Antibody Fv design against a Bacteroidota MoaD/ThiS family protein

The target was a MoaD/ThiS family protein from a Bacteroidota bacterium.

Target sequence: MSIQVKLFGPLVDAAGKAEIKIKDIEDTFSLKQEILCQYPAMKDFIFLISVNRKIVKENSTLKSGDEIALLPPFAGG

Starting Fv, numbered sequentially along each chain: VH: EVKLVESGGGLVKPGGSLKLSCAASGFSLDDFFFSWVRQTADKRLEWVASINPVDITVYSGSVKGRFTISRDIARNILYLQMSSLRSEDTAMYYCARGEGFDFYFEYWGQGTLVTVSA VL: DVVVTQTPLSLPVSLGDQASISCRSSQSLLDGNGYTYLEWYLQKPGQSPKLLIYKGSNRASGVPDRFSGSGSGTDFTLKISRVEAEDLGVYYCFQNYYAPGTFGGGTKLEIK

Computed backbone of the complex, before any changes:
């Protein structure tokens, strides 16, 4: 399953992209680990994950069609 | 209906402490970004502190180390604990809520006045 | 810190005039997605600030269409096409791209 992830604010510069695609990810914990693996510069940032415009507080299952965003902790998307 | 009501302001001497409260109704604190913003007598606005849905906090340089933002989700109250107060902390203190992911202040309380004077 | 500078500090007008308020940021407020992190607020006498414009050009709910925001990366303008008595007060711009978020110094809109 392929997941499209949208980045906002300074995270765009850290990743060098405004959108990234990640394959074979089933939950938000695995998503975060894979993003940090592929984009090590993001290890220096605190960021929030949103799923369908709701900030994720705990590990959440992902499904096809979910709208995923990475947000700075205090700058909005 | 979204409503924010500040309380706890008053007169305090330099070096003193004060705890402000912001009672929220019509929504749960749990899902939103919150800020304290203050207004000095010359009408300038200054962002003071913010807290996000996962309890990450940030402070302006002028208050860092002296002020603590916190929240009690069960009582639906946002707090600002102020210590080591200075005359330049004299202001009207507003609490404000951001909207979803959008970090702008759509809802404001009516404010509570803090006066720091010898 | 990012400095946002408003001009003018005071703007006397007659009712029905067009008004224009400028906000200039020391750094660009545009991200790589094209989102602008600038808001406009109005504080009427004796009231709390109220959101007028968010993300550079979007009117908040209930804000009349005589208010418009425009601008690019560092230079922003709030326009009021025909000033009414209820528009009087102090206008503030606010950037929230860089922590800490910063307000402009305010522009007082007042009757001549």
């Amino acid at each position: 399953m392929s997941i499209q992830v949208k980045l906002f604010g300074p995270l765009v510069d850290a990743a060098g992209k405004a959108e990234i695609k990640i394959k074979d990810i089933e939950d938000t914990f695995s998503l975060k680990q894979e993003i940090l693996c592929q984009y090590p510069a993001m290890k220096d940032f605190i960021f929030l994950i949103s799923v369908n415009r709701k900030i994720v507080k705990e590990n959440s299952t992902l499904k096809s069609g979910d709208e995923i965003a990475l947000l700075p902790p205090f700058a909005g998307g | 209906e979204v409503k924010l009501v500040e309380s706890g302001g008053g007169l305090v001497k330099p070096g003193g402490s004060l705890k402000l409260s912001c009672a929220a109704s019509g929504f749960s604190l749990d899902d939103f970004f919150f800020s304290w913003v203050r207004q000095t007598a010359d009408k300038r606005l200054e962002w003071v502190a913010s807290i996000n849905p996962v309890d990450i906090t940030v402070y302006s340089g002028s208050v860092k180390g002296r002020f603590t933002i916190s929240r009690d989700i069960a009582r639906n109250i946002l707090y600002l604990q102020m210590s080591s107060l200075r005359s330049e902390d004299t202001a009207m203190y507003y609490c404000a809520r951001g909207e979803g992911f959008d970090f702008y202040f759509e809802y404001w309380g009516q404010g509570t006045l803090v006066t720091v004077s010898a | 810190d990012v400095v946002v500078t408003q001009t003018p500090l005071s703007l006397p007008v007659s009712l029905g005039d067009q008004a224009s308020i400028s906000c200039r940021s020391s750094q660009s407020l545009l991200d790589g997605n094209g989102y602008t992190y600038l808001e406009w607020y109005l504080q009427k006498p004796g009231q709390s600030p109220k959101l007028l414009i968010y993300k550079g050009s979007n009117r908040a709910s209930g804000v009349p269409d005589r208010f418009s925001g425009s601008g690019s990366g560092t230079d922003f303008t709030l326009k009021i096409s025909r000033v009414e008595a209820e528009d009087l007060g102090v206008y503030y711009c606010f950037q929230n791209y860089y922590a800490p978020g910063t307000f402009g110094g305010g522009t007082k809109l007042e009757i001549k």

All structures and binding outcomes described here came from computation, not from experiment.

Trial 1 combined heavy-chain D30Y in CDR-H1 with F101L and F103Y in CDR-H3. D30 had a salt bridge and a backbone hydrogen bond with target K57. F101 lay against target S50, R53, I55 and L71, and F103 against target F74 and A75. Predicted binding was stronger, and this became the working design. Y30 kept the hydrogen bond and replaced the salt bridge with packing, L101 lost S50, and Y103 lost A75. No single mutation could be credited.

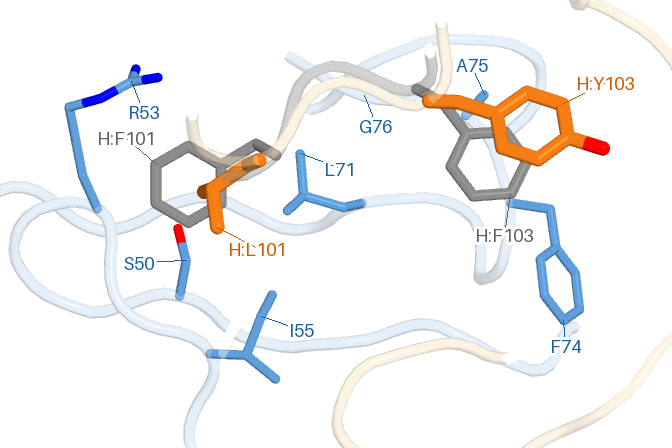
Heavy-chain F101L and F103Y near target R53, I55, L71 and F74, with old side chains gray, new ones orange and target residues blue. Here and below, any dashes link polar atoms that lie close in one sampled model; the discussion ignores those that don't recur across predictions.

Trial 2 paired heavy-chain S50V in CDR-H2 with light-chain N33F in CDR-L1. S50 touched target F74, and N33 hydrogen-bonded to the backbone of target L7. The predicted effect was negative, and both were dropped. V50 still met F74, while F33 rested on target K6, A18 and E19. A phenyl ring cannot replace the amide's hydrogen bond, which may explain the loss.

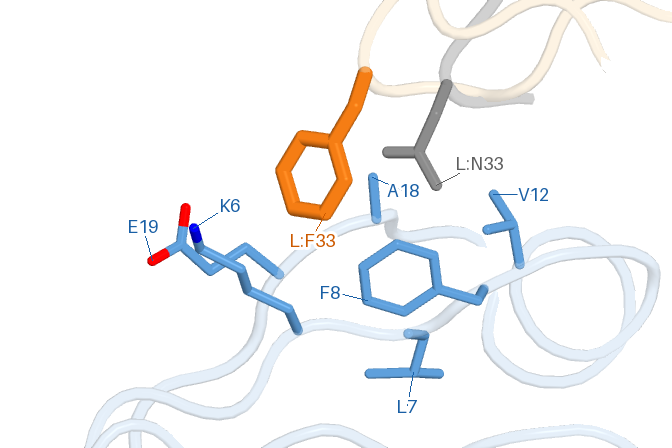
Light-chain N33F with target K6, L7, A18 and E19.

Trial 3 introduced heavy-chain Y30L and light-chain Y97W in CDR-L3. Y30 lay along target K57, and Y97 covered target G9 and P10. Predicted binding was about the same, so the working design stood. L30 kept only the backbone hydrogen bond, and W97 covered the same two residues. Either both swaps were tolerated or their effects cancelled.

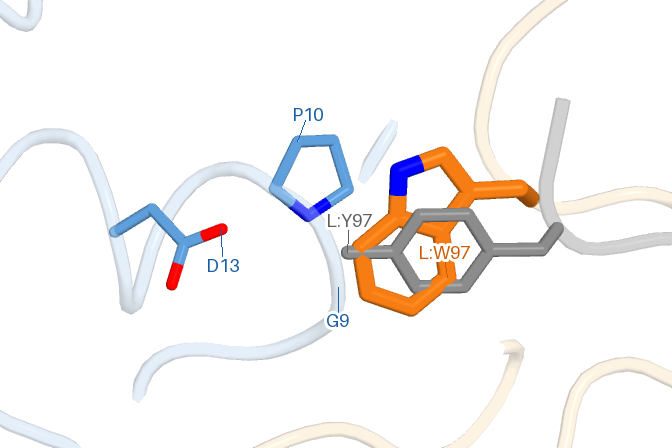
Light-chain Y97W with target G9 and P10.

Trial 4 tested heavy-chain L101N alone, where leucine contacted target R53, I55 and L71. The modelled interaction hardly changed, and leucine stayed. N101 lost I55 but hydrogen-bonded to target S50, and heavy-chain D102 gained a salt bridge with R53. Polar contacts apparently made up for the lost hydrophobic one.

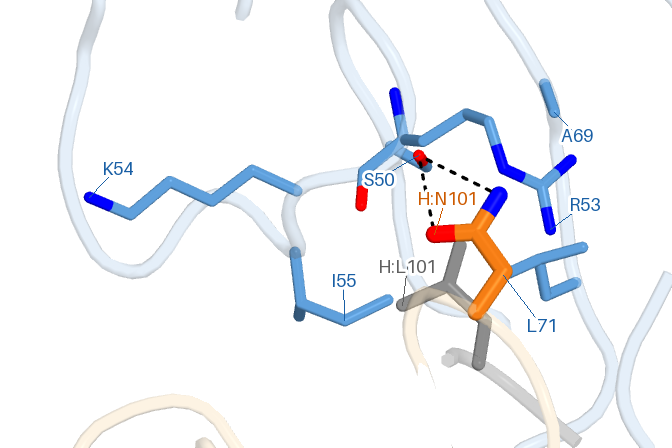
Heavy-chain L101N with target S50, R53, I55 and L71.

Trial 5 made heavy-chain N52D in CDR-H2 and light-chain K55Y in CDR-L2. N52 touched target F74 and hydrogen-bonded to the backbone of target P73, while K55 had no stable contact. The pair was computed to be unfavorable and was discarded. D52 met only target L48, and Y55 stayed off the target. Aspartate cannot donate a side-chain hydrogen bond to a backbone carbonyl, making N52D the likelier cause.

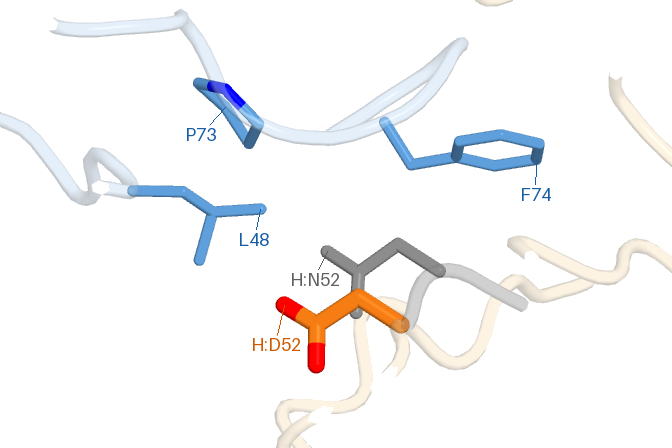
Heavy-chain N52D with target L48, P73 and F74.

Trial 6 combined light-chain D31A in CDR-L1 and G101K in CDR-L3. D31 touched target G9 and hydrogen-bonded to its backbone, whereas G101 made no lasting contact. The predicted effect was neutral, and neither was kept. Neither new residue engaged the target, suggesting that the D31 bond was dispensable.

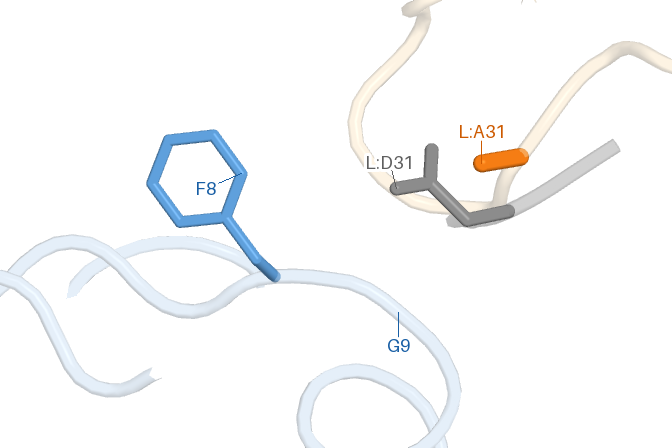
Light-chain D31A with target F8 and G9.

Trial 7 changed adjacent CDR-H3 residues with heavy-chain G100A and L101V. G100 had no regular contact, and L101 sat against target R53, I55 and L71. The modelled interaction got stronger, and both joined the working design. A100 grazed R53 and I55. V101 kept leucine's partners and added a backbone-to-backbone hydrogen bond with target G77, while heavy-chain D102 formed a salt bridge with R53. Alanine and branched valine both restrict the backbone, which may have settled the loop.

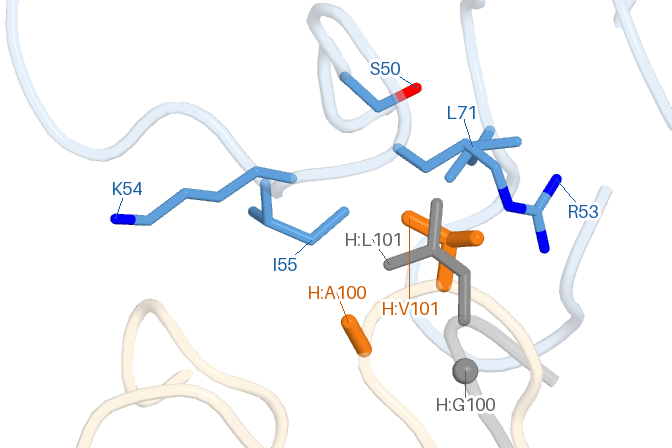
Heavy-chain G100A and L101V with target R53, I55 and L71.

Trial 8 paired heavy-chain A100V with light-chain Y37H in CDR-L1. A100 skimmed target R53 and I55. Y37 contacted target G9, A75 and G76 and hydrogen-bonded to both glycine backbones. Predicted binding was far weaker, and the working design was retained. H37 touched only target G77, and V100 met I55 while heavy-chain V101 lost it. Histidine was probably too short to bridge the glycines, though crowding by valine may have contributed.

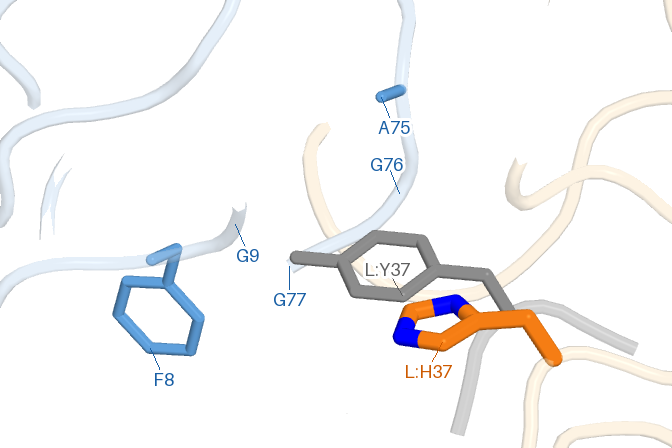
Light-chain Y37H with target G9, A75, G76 and G77.

Trial 9 made heavy-chain Y30D and light-chain N33D. Y30 rested on target K57, and N33 touched target F8 and A18 besides bonding to the L7 backbone. The predicted effect was strongly negative, so neither was adopted. D30 recovered the starting salt bridge, but D33 retained only A18. The broken L7 bond was a plausible cause.

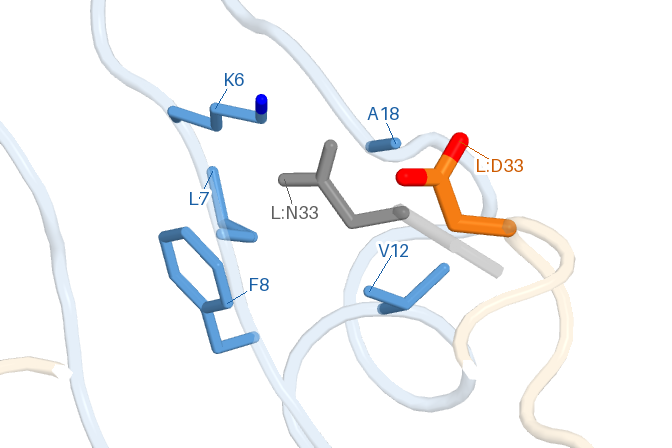
Light-chain N33D with target L7, F8 and A18.

Trial 10 introduced heavy-chain I51Y in CDR-H2 and light-chain N96Y in CDR-L3. Both old residues brushed target F74, and N96 also brushed A75. The modelled interaction got much weaker, and both were rejected. Y51 made no stable contact. Y96 pressed against F74 and A75, while heavy-chain N52 and I56 lost F74, suggesting that the added bulk displaced existing partners.

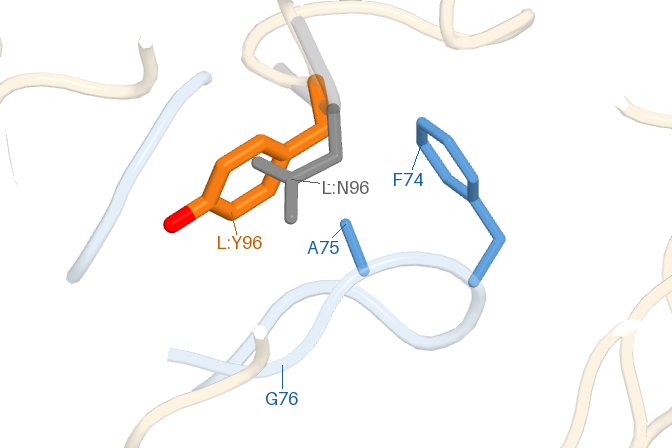
Light-chain N96Y with target F74, A75 and G76.

Trial 11 tested light-chain N33D alone, replacing the amide that bonded to target L7 and touched F8 and A18. This was computed to be highly unfavorable, and asparagine stayed. D33 gained a salt bridge with target K6 but lost L7 and F8, and the bond from heavy-chain V101 to target G77 also disappeared. The position seemed to need a hydrogen-bond donor, and this mutation could by itself account for trial 9.

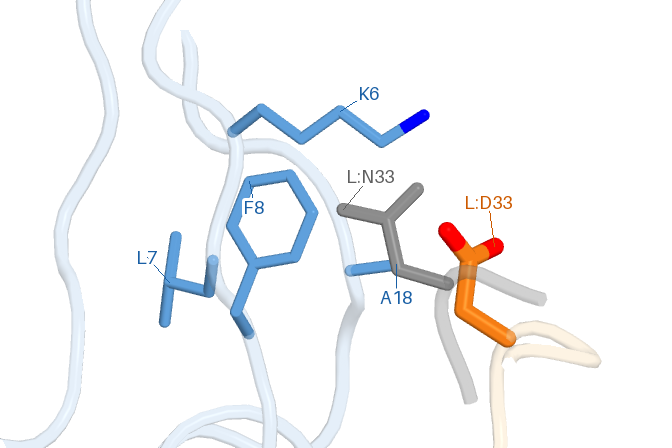
Light-chain N33D with target K6, L7, F8 and A18.

Trial 12 combined heavy-chain I56Q and T57W in CDR-H2. I56 lay against target F74, which T57 only grazed. The predicted effect was positive, and both were carried forward. Q56 and W57 made much the same contacts as before, but light-chain N96 gained a hydrogen bond to the F74 backbone. Any benefit may have been indirect, since the mutated residues' contacts did not explain it.

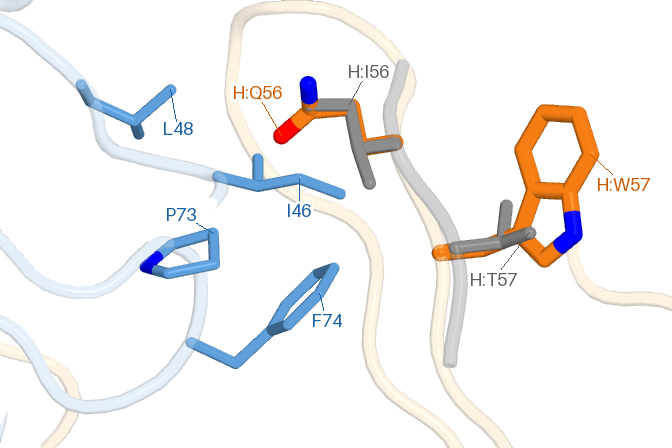
Heavy-chain I56Q and T57W with target L48, P73 and F74.

Trial 13 made light-chain A99I in CDR-L3, where alanine had no consistent target contact. The mutation was computed to be favorable and entered the working design. I99 reached target F74, so the longer hydrophobic side chain probably helped bury the aromatic ring.

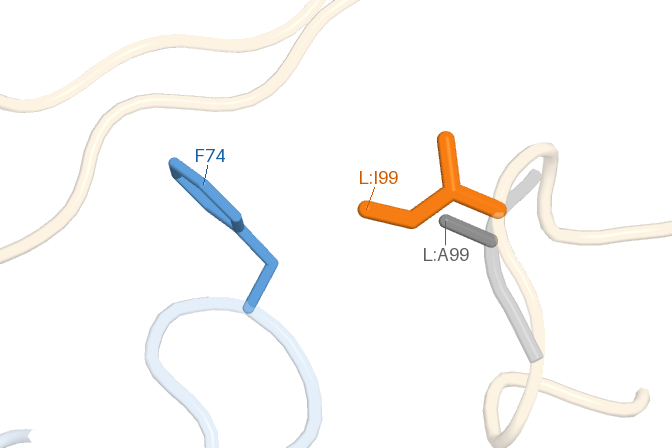
Light-chain A99I with target F74.

Trial 14 paired light-chain G32S and N33D in CDR-L1. G32 lightly touched target V12 and A18, and N33 now bonded to the backbones of both target L7 and A18. Predicted binding was much weaker, and the pair was dropped. The complex could not be modelled reliably, so no new contacts could be read. The result agreed with N33D alone and left the role of serine open.

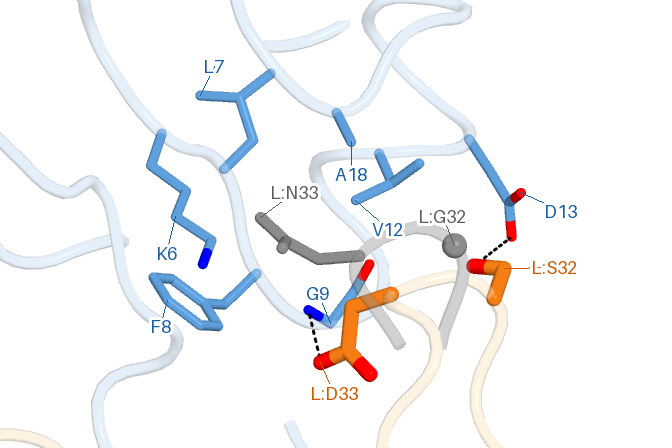
Light-chain G32S and N33D with target L7, F8, V12 and A18.

Trial 15 tested light-chain N96S, replacing the residue that hydrogen-bonded to the target F74 backbone. The modelled interaction weakened sharply, and N96 was kept. S96 only brushed F74 and A75, and light-chain N33 lost target A18. Serine was probably too short to make the bond. Together with trial 10, this suggested a close fit for asparagine.

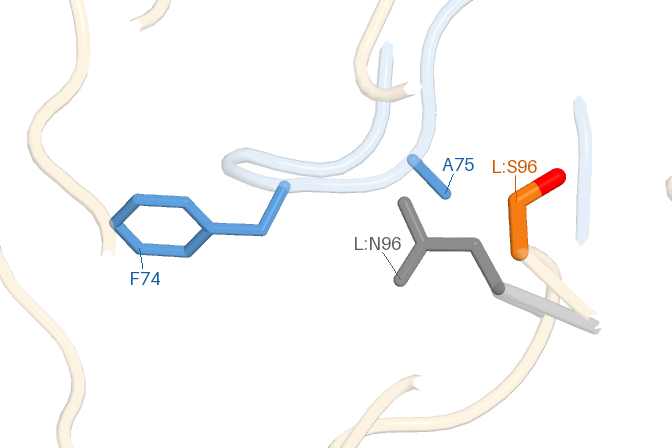
Light-chain N96S with target F74 and A75.

Trial 16 combined the heavy-chain reversion W57T with light-chain G32S. W57 was in marginal contact with target F74, as was G32 with target V12 and A18. The predicted effect was strongly negative, and the working design was unchanged. Both replacements kept those light contacts, although light-chain N33 lost its packing against A18. That hardly explained so large a drop, and either mutation could have been responsible.

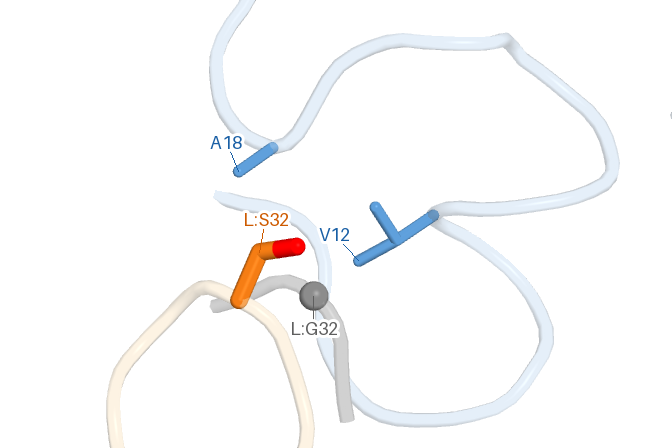
Light-chain G32S with target V12 and A18.

The best design came from trial 13, with a confidently modelled interface and far stronger predicted binding than the start. It carried heavy-chain D30Y, I56Q, T57W, G100A, F101V and F103Y, and light-chain A99I.

Final Fv: VH: EVKLVESGGGLVKPGGSLKLSCAASGFSLYDFFFSWVRQTADKRLEWVASINPVDQWVYSGSVKGRFTISRDIARNILYLQMSSLRSEDTAMYYCARGEAVDYYFEYWGQGTLVTVSA VL: DVVVTQTPLSLPVSLGDQASISCRSSQSLLDGNGYTYLEWYLQKPGQSPKLLIYKGSNRASGVPDRFSGSGSGTDFTLKISRVEAEDLGVYYCFQNYYIPGTFGGGTKLEIK

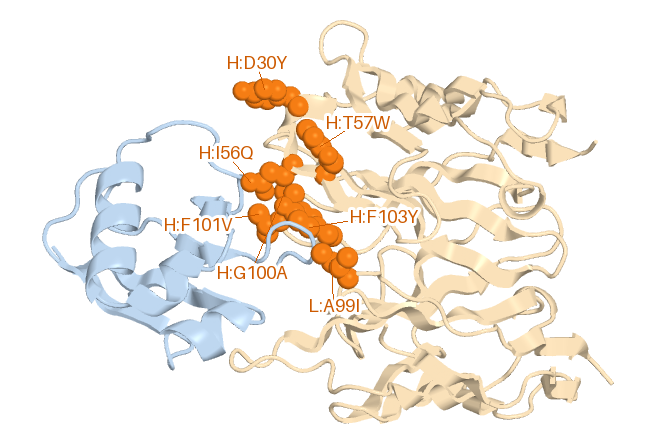
The final complex, with the target pale blue, the binder pale orange and side chains that differ from the start as orange spheres.

Overall, the predictions favored enclosing target F74 with heavy-chain F33, N52, Q56, V58 and Y103 and a hydrophobic light-chain I99. They also favored side chains able to hydrogen-bond to exposed target backbone: heavy-chain N52 to P73, light-chain N33 to L7 and A18, light-chain N96 to F74, and light-chain Y37 to G9 and G76. Near target R53, I55 and L71, compact heavy-chain A100 and V101 were preferred, with acidic D102 facing R53. Heavy-chain position 30 did not appear to need a charge opposite target K57.

The clearest mutations to avoid in the predictions were light-chain N33D and N96S, each very costly alone. Heavy-chain S50V, I51Y, N52D, W57T and A100V, and light-chain G32S, N33F, Y37H, K55Y and N96Y, were unfavorable in pairs, so their individual effects remained uncertain.